User: A tyrosine on the target, bacterial adenosylcobinamide kinase, lies against a cluster of phenylalanines from a 63-residue minibinder. What surrounds it?

Target: MELIVVTGGVRSGKSRWAQNEALARGGDAVTVIATAEAVDEEMRDRIEAHRRDRPARWRTIEAPERAGGAILAAGTDTVVLDCVTVLAGIAIGRAGAKSEAAALAAMATEIDGILEARGARTGVLIVVTNEVGWSVHPPTALGRWYQDGLGIANQRLAAAADRVVLMVSGLETRLK

Starting binder: SYSEEALFIMAALKTMIRAFAEQNPSPEDKEMLREFIVFFLKQTGKEDLRDEVLKRLDKVYSQ

Predicted complex (target, then binder):
Amino acid sequence: MELIVVTGGVRSGKSRWAQNEALARGGDAVTVIATAEAVDEEMRDRIEAHRRDRPARWRTIEAPERAGGAILAAGTDTVVLDCVTVLAGIAIGRAGAKSEAAALAAMATEIDGILEARGARTGVLIVVTNEVGWSVHPPTALGRWYQDGLGIANQRLAAAADRVVLMVSGLETRLK
Amino acid sequence: SYSEEALFIMAALKTMIRAFAEQNPSPEDKEMLREFIVFFLKQTGKEDLRDEVLKRLDKVYSQ
């Protein structure tokens, strides 16, 4: 697949950029890999209401883990992974408070799967992530492990990408 | 009402809480997760979700 990474800070416009690119590349034939899933009925009802506001023909696969498998299972050539920020956060949850090595390994396993899926099929994969290390350092071990792990993940994705876009205040710049 | 991004982040945090609970966390581990949740909300610009998410955490681990 062609790999496009869009990154930025909070309220940078990166999610909107990814949606606009997906619309331009796939029209109605887009699959969104949502890295969060509803954990109760109330949350599912809220999430479903928001999906009705997307283009009606876009598909969604919920993949809080094993996002690479979800990319392979997508029935469209244009795929959006939304987002690595959340995927990394959930990987911290699965690793627990055991060690930095366990946390980093959980995140690395997810990135391995994404890059394998990118190599195993055709189409375009648009990956949304966040920049880290530009804000106040976290006071907690899990927060530091998260920042380090997401930073490493972002470097791996950017190195493999055909395009890397940085969003700052709604303005795009091409890093690669 | 919450924006689409806020609902997505809330779903993510509830998923994280559930995944962490499956690791049989100690009281110290639960406090570490609480602090990480506060950090994650700052990192994503969703600090307004804090009370609802922490209430969910307390419900899962206090019962």

Advisor: All structures and effects here come from prediction, with no binding measured. That tyrosine is target Y146, which meets F36, F39 and F40 on the binder's second helix. The binder's first helix runs past target M43, H50 and I90.

User: What happens with E4L, A19G and Q43F in the binder?

Advisor: Predicted affinity increases, and this variant becomes the working design. Binder Q43 hydrogen-bonds to target S135, whereas F43 nestles among T85, N130, S135, Y146 and L150. L4 trades a salt bridge with target R54 for contact with I47, and G19 gives up packing on R94. Added nonpolar burial is a plausible cause, but no single mutation can take the credit.

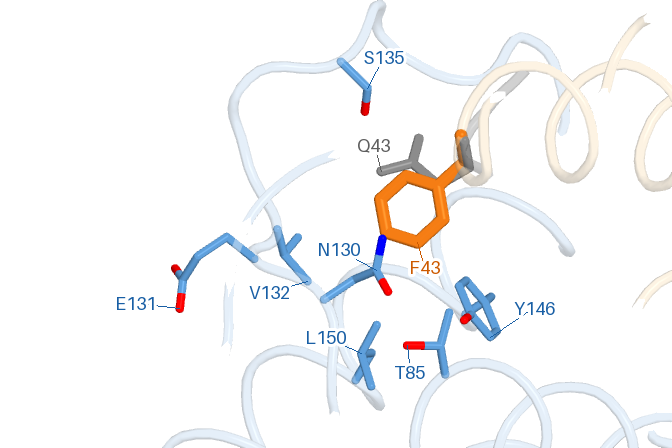
Q43F near target T85, N130, S135, Y146 and L150, with the old side chain gray, the new one orange and target residues blue. Each close-up shows one of several predicted models, with close polar atoms joined by dashes; only those that persist from model to model count as bonds in the text.

User: What about F40W with F43L?

Advisor: The variant is inferior by the score. Binder W40 adds contact with target V86 and a hydrogen bond to Y146, but L43 reaches only V132 and Y146, and binder F39 slips off Y146 and Q147. Leucine may underfill the site, or tryptophan may displace its neighbors.

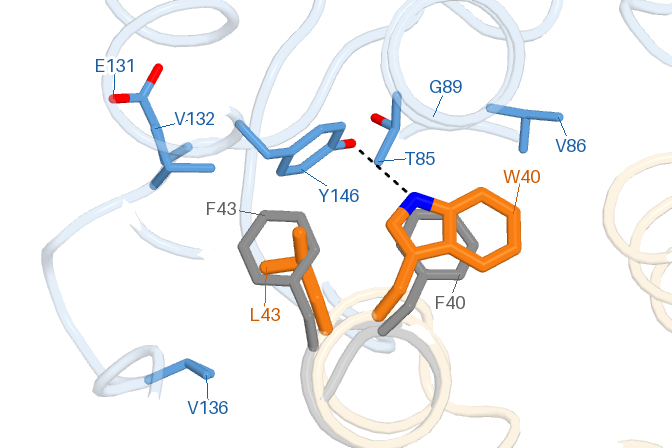
F43L and F40W beside target T85, V86, V132 and Y146.

User: And K14E, M16R and R56E?

Advisor: The predicted effect is strongly negative. No reliable pose emerges, so only the old contacts offer clues. Binder K14 lies on target V39 and M43, M16 lies on G89 and G93, and R56 pairs with D40. The glutamates might be repelled by D40, while arginine would bring charge to a close-fitting helix face.

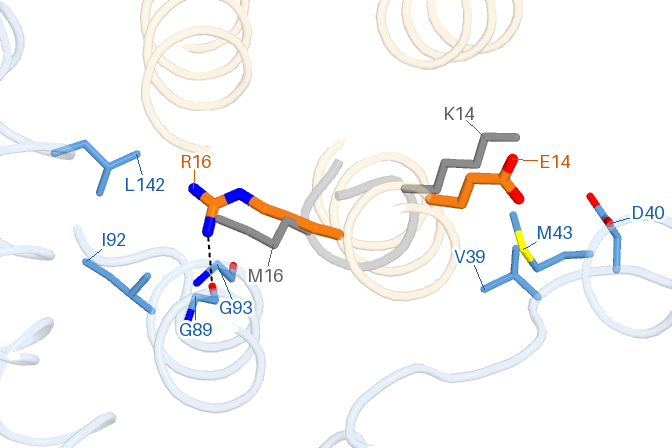
M16R and K14E with target V39, D40, M43, G89 and G93.

User: How do D29E, F36W and F39Q fare?

Advisor: Predicted affinity decreases sharply, and the binder's placement becomes uncertain. In the working design, D29 pairs with target K98, while F36 and F39 together cover G143 and Y146. Enlarging one ring and replacing the other with a polar amide could spoil that fit.

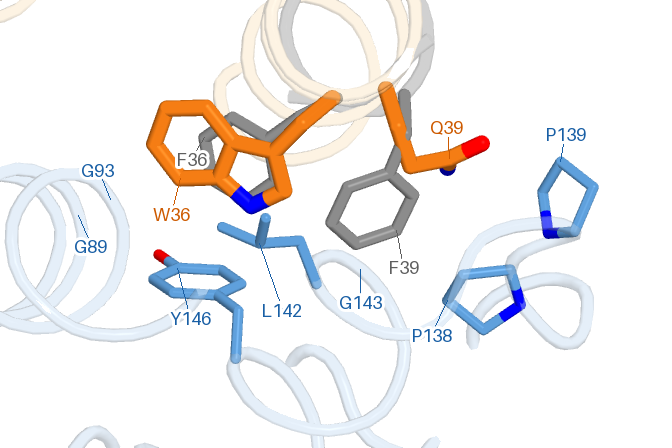
F36W and F39Q around target P138, L142, G143 and Y146.

User: Suppose the binder takes S1P and F20G.

Advisor: By the score, that is inferior. Binder S1 only grazes target H50, but F20 covers I92, G93, G96 and A97, and neither replacement holds a steady contact. Losing the ring is the likelier cost, and glycine also tends to loosen a helix.

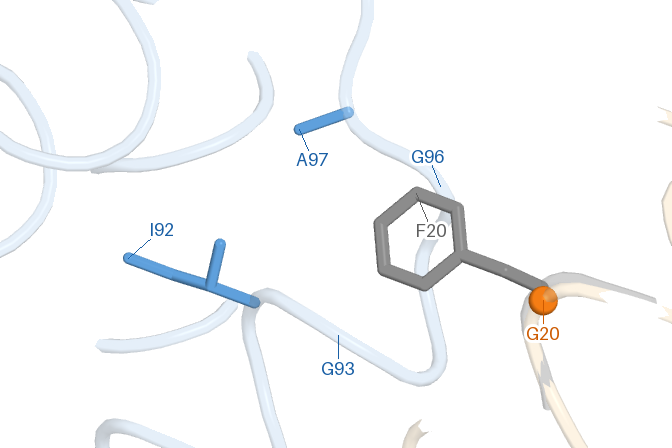
F20G opposite target I92, G93, G96 and A97.

User: What do M32W, E35N and F39N do?

Advisor: They have a large negative predicted effect. Binder M32, E35 and F39 normally line the target from P138 to Q147, and the variant finds no dependable pose. Asparagine would cover far less than the F39 ring, though tryptophan crowding target L142 could also matter.

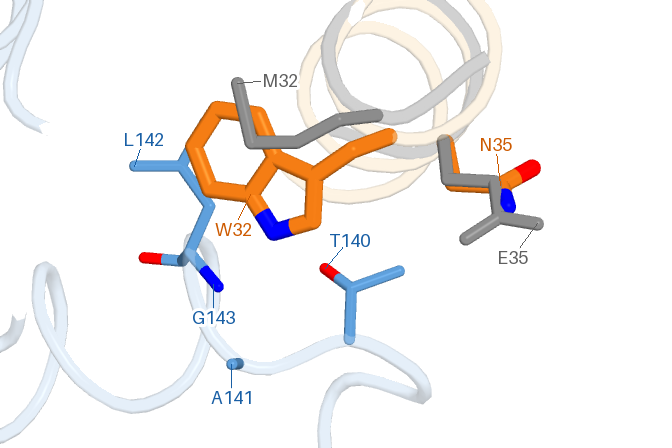
M32W and E35N near target T140 and L142, with the variant laid onto the earlier design's pose.

User: Is M10I alone any different from the working design?

Advisor: Yes, predicted affinity decreases. Either side chain touches target M43, but binder K14 now leaves M43 and pairs with D40. Branched isoleucine may fit less comfortably than flexible methionine, although the contacts don't settle it.

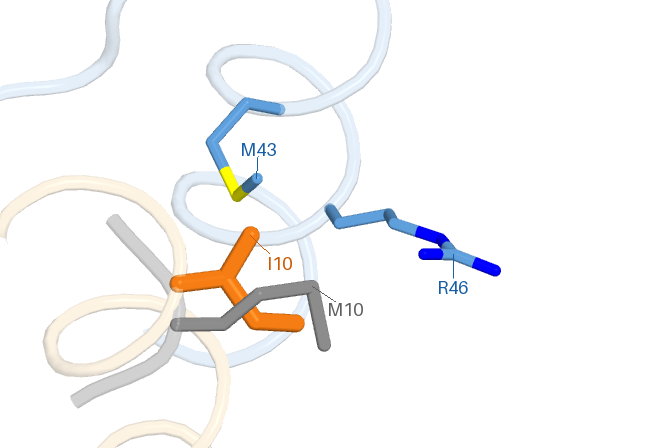
M10I next to target M43 and R46.

User: And Q23V?

Advisor: The score is essentially unchanged, so Q23 stays. Its hydrogen bond to the backbone of target R94 disappears, and valine merely brushes K98. That bond seems to contribute little, perhaps because water can satisfy the same groups.

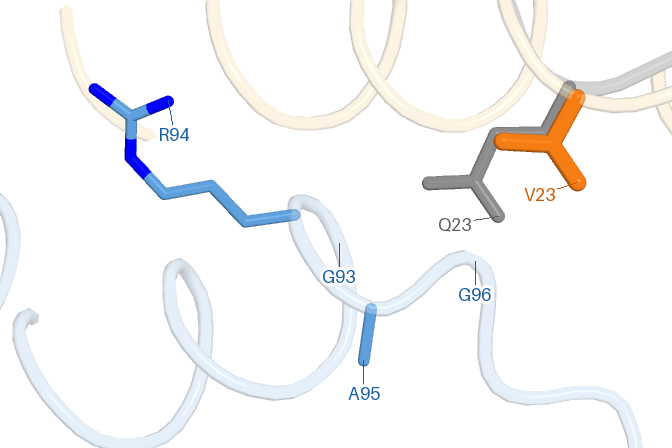
Q23V alongside target G93, R94, A95 and G96.

User: What comes of L4V with M32A?

Advisor: The predicted effect is negative. Binder V4 keeps target H50 but no longer reaches I47, and A32 hardly meets L142, where methionine rests. Both mutations shorten a nonpolar side chain, so reach probably matters at one or both positions.

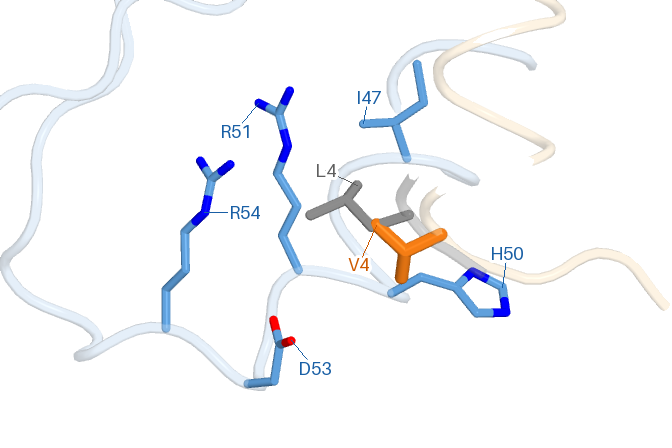
L4V facing target I47 and H50.

User: How about T15I and F20Y?

Advisor: This pair is superior by the score and joins the working design. Binder T15 only skims the target, whereas I15 settles against V39 and R94. Y20 stays over target G93 and G96, exchanges I92 and A97 for L142, and makes a backbone-to-backbone hydrogen bond with G93. Binder N24 also gains a bond to the G96 backbone. The region appears to fit more snugly, with the credit unresolved between the mutations.

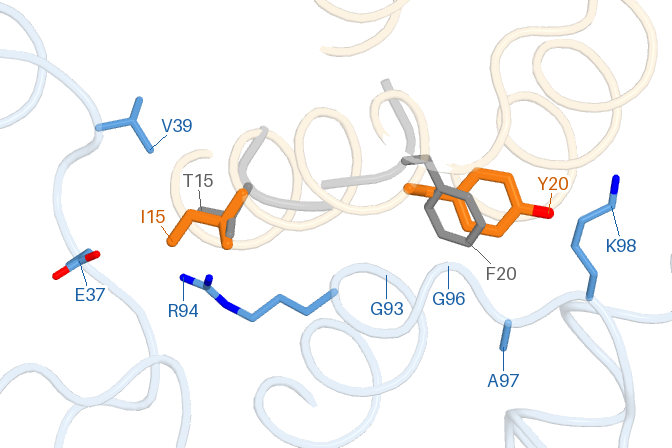
F20Y and T15I with target V39, G93, R94 and G96.

User: What follows from F8L, F39M and E52K?

Advisor: A decrease in predicted affinity. Binder L8 loses target A34, M39 loses V136 and Q147, and K52 cannot keep the glutamate's salt bridge with R46. Both reduced ring coverage and the charge reversal could contribute.

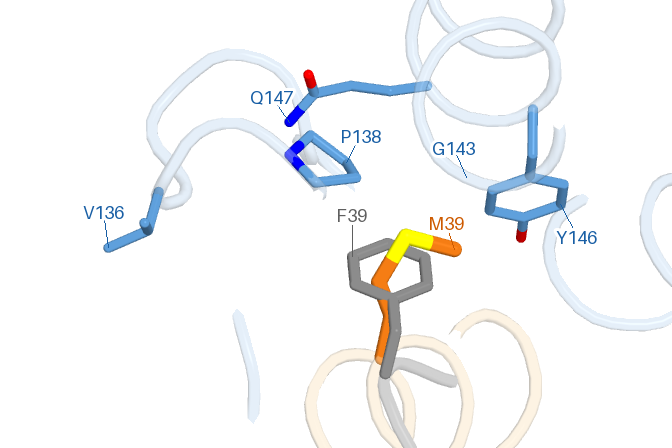
F39M among target V136, P138, G143, Y146 and Q147.

User: And Y20W, Q23K and F39G?

Advisor: That variant is far inferior by the score. Binder W20 keeps much the same neighbors as tyrosine, while K23 and N24 lack the earlier hydrogen bonds to the target backbone. G39 abandons the whole patch around target P138 and Y146. Since Q23V is tolerated, the missing F39 ring is a stronger suspect than the lost Q23 bond.

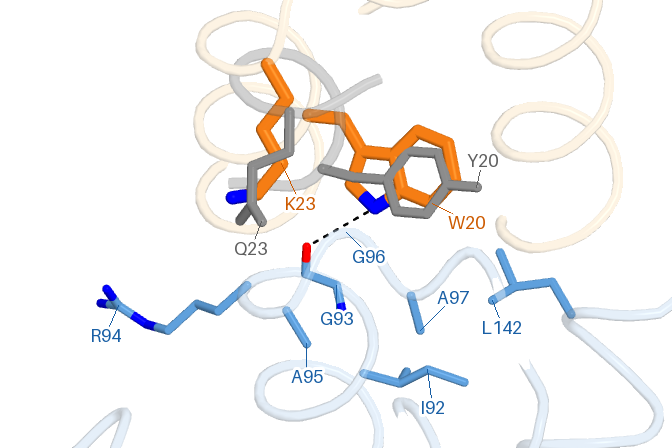
Y20W and Q23K near target G93, R94, G96 and L142.

User: What does F8H with A11L give?

Advisor: No appreciable predicted effect, and neither is kept. Binder H8 retains target A36 but loses A34 and I47. L11 extends beyond alanine's contact with M43 to A36, E37, A38 and I47. A gain may offset a loss, but the pair cannot prove that.

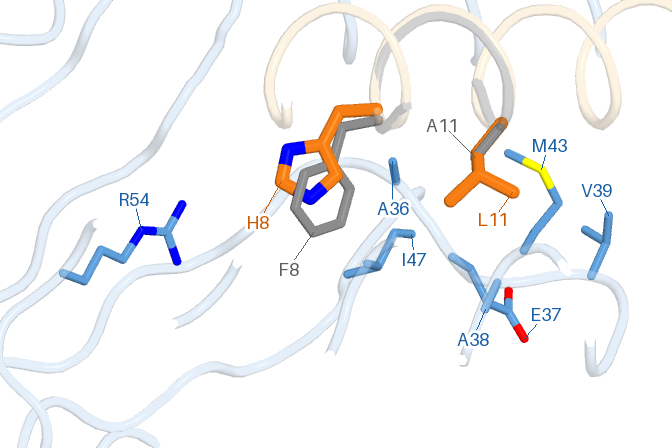
A11L and F8H beside target A36, E37, A38, M43 and I47.

User: What about A11S, E35R and F39L?

Advisor: Predicted affinity decreases steeply. Binder S11 hydrogen-bonds to the backbone of target E37, and R35 still touches T140. L39 keeps P138 and G143 but misses V136, Y146 and Q147, and several hydrogen bonds around binder Y20 to N24 vanish. Nonpolar character alone may not replace the flat ring, though the other mutations cloud that reading.

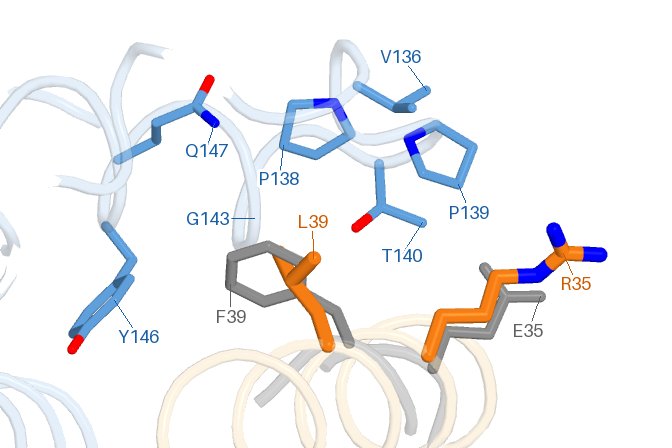
F39L and E35R with target P138, T140, G143 and Y146.

User: How does F8Y do on its own?

Advisor: Its predicted effect is positive, and the working design takes it on. The binder's ring keeps target A34, A36 and I47, while the new hydroxyl hydrogen-bonds to R51 and E62. As the only mutation, it earns the credit, probably by reaching polar partners without sacrificing packing.

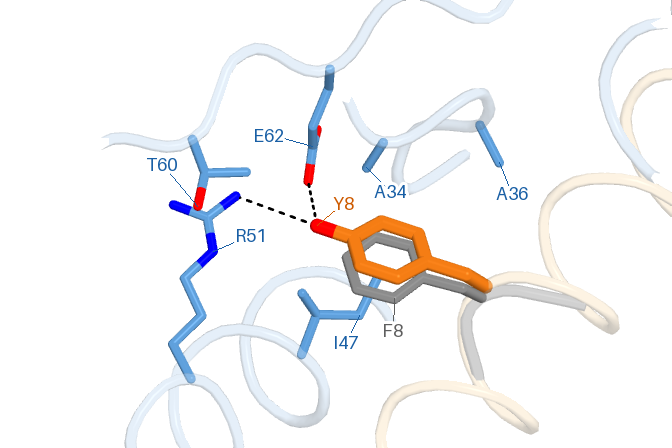
F8Y amid target A34, A36, I47, R51 and E62.

User: And F40I with F43E?

Advisor: By the score, the variant is greatly inferior. Binder I40 keeps target Y146 but loses V86, and E43 makes only glancing contact where phenylalanine fills the site. A carboxylate is likely a poor match for the space beside target Y146 and L150. Binder I15 and M16 also come away from I90.

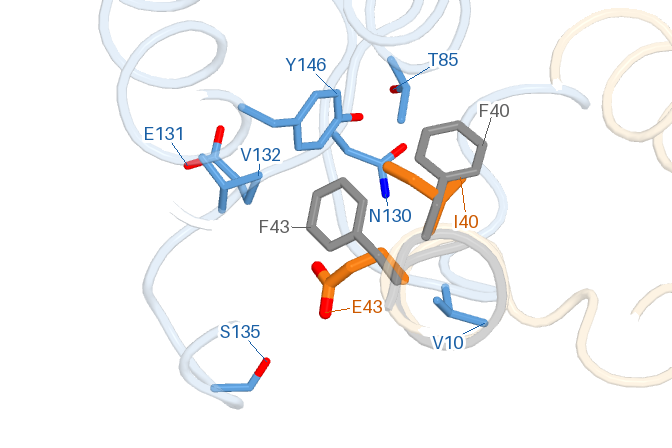
F43E and F40I near target T85, N130, S135 and Y146.

User: What is the effect of L7E?

Advisor: Predicted affinity is about level, so L7 remains. Glutamate preserves the contacts with target R46 and I47 and adds a salt bridge to R46. The cost of stripping water from the charges may cancel that gain.

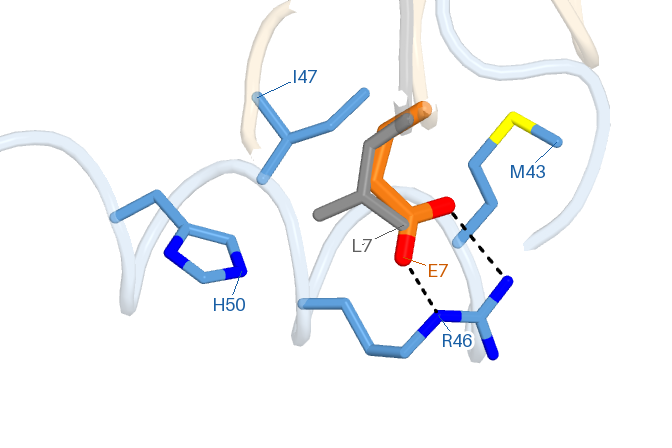
L7E against target R46 and I47.

User: Which design is best overall, and what does this target want?

Advisor: The best carries E4L, F8Y, T15I, A19G, F20Y and Q43F. It is far superior to the start by the score, with a confidently modelled interface.

Final binder: SYSLEALYIMAALKIMIRGYAEQNPSPEDKEMLREFIVFFLKFTGKEDLRDEVLKRLDKVYSQ

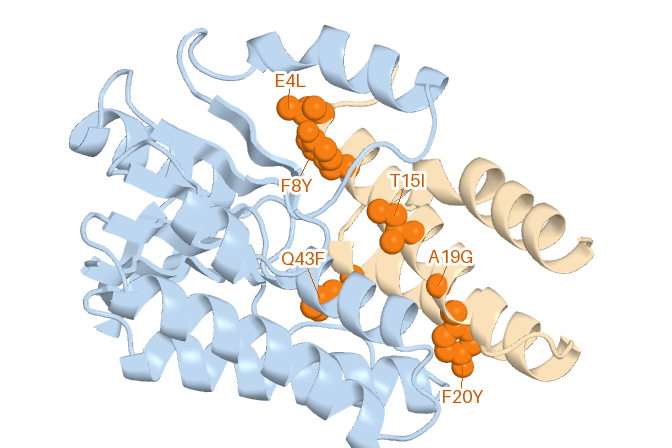
The final complex, with the target pale blue, the binder pale orange and side chains that differ from the start as orange spheres.

The predictions favor phenylalanines at binder positions 36, 39, 40 and 43, surrounding target Y146. Every variant replacing one of them is inferior, although each carries other mutations too.

On the first helix, they favor tyrosine at binder position 8, which combines packing with hydrogen bonds to target R51 and E62, and methionine over isoleucine at 10. Grouped mutations also support leucine at 4, isoleucine at 15 and a ring at 20 over target G93 and G96. Binder positions 7 and 23 appear more forgiving.

The predictions argue against shrinking the aromatic cluster or making it polar, shortening the side chains that reach target I47 and L142, and introducing acids near target D40 together with a charge at binder position 16. An extra salt bridge or hydrogen bond does not by itself raise predicted affinity, and seems most useful when the packing around it is preserved.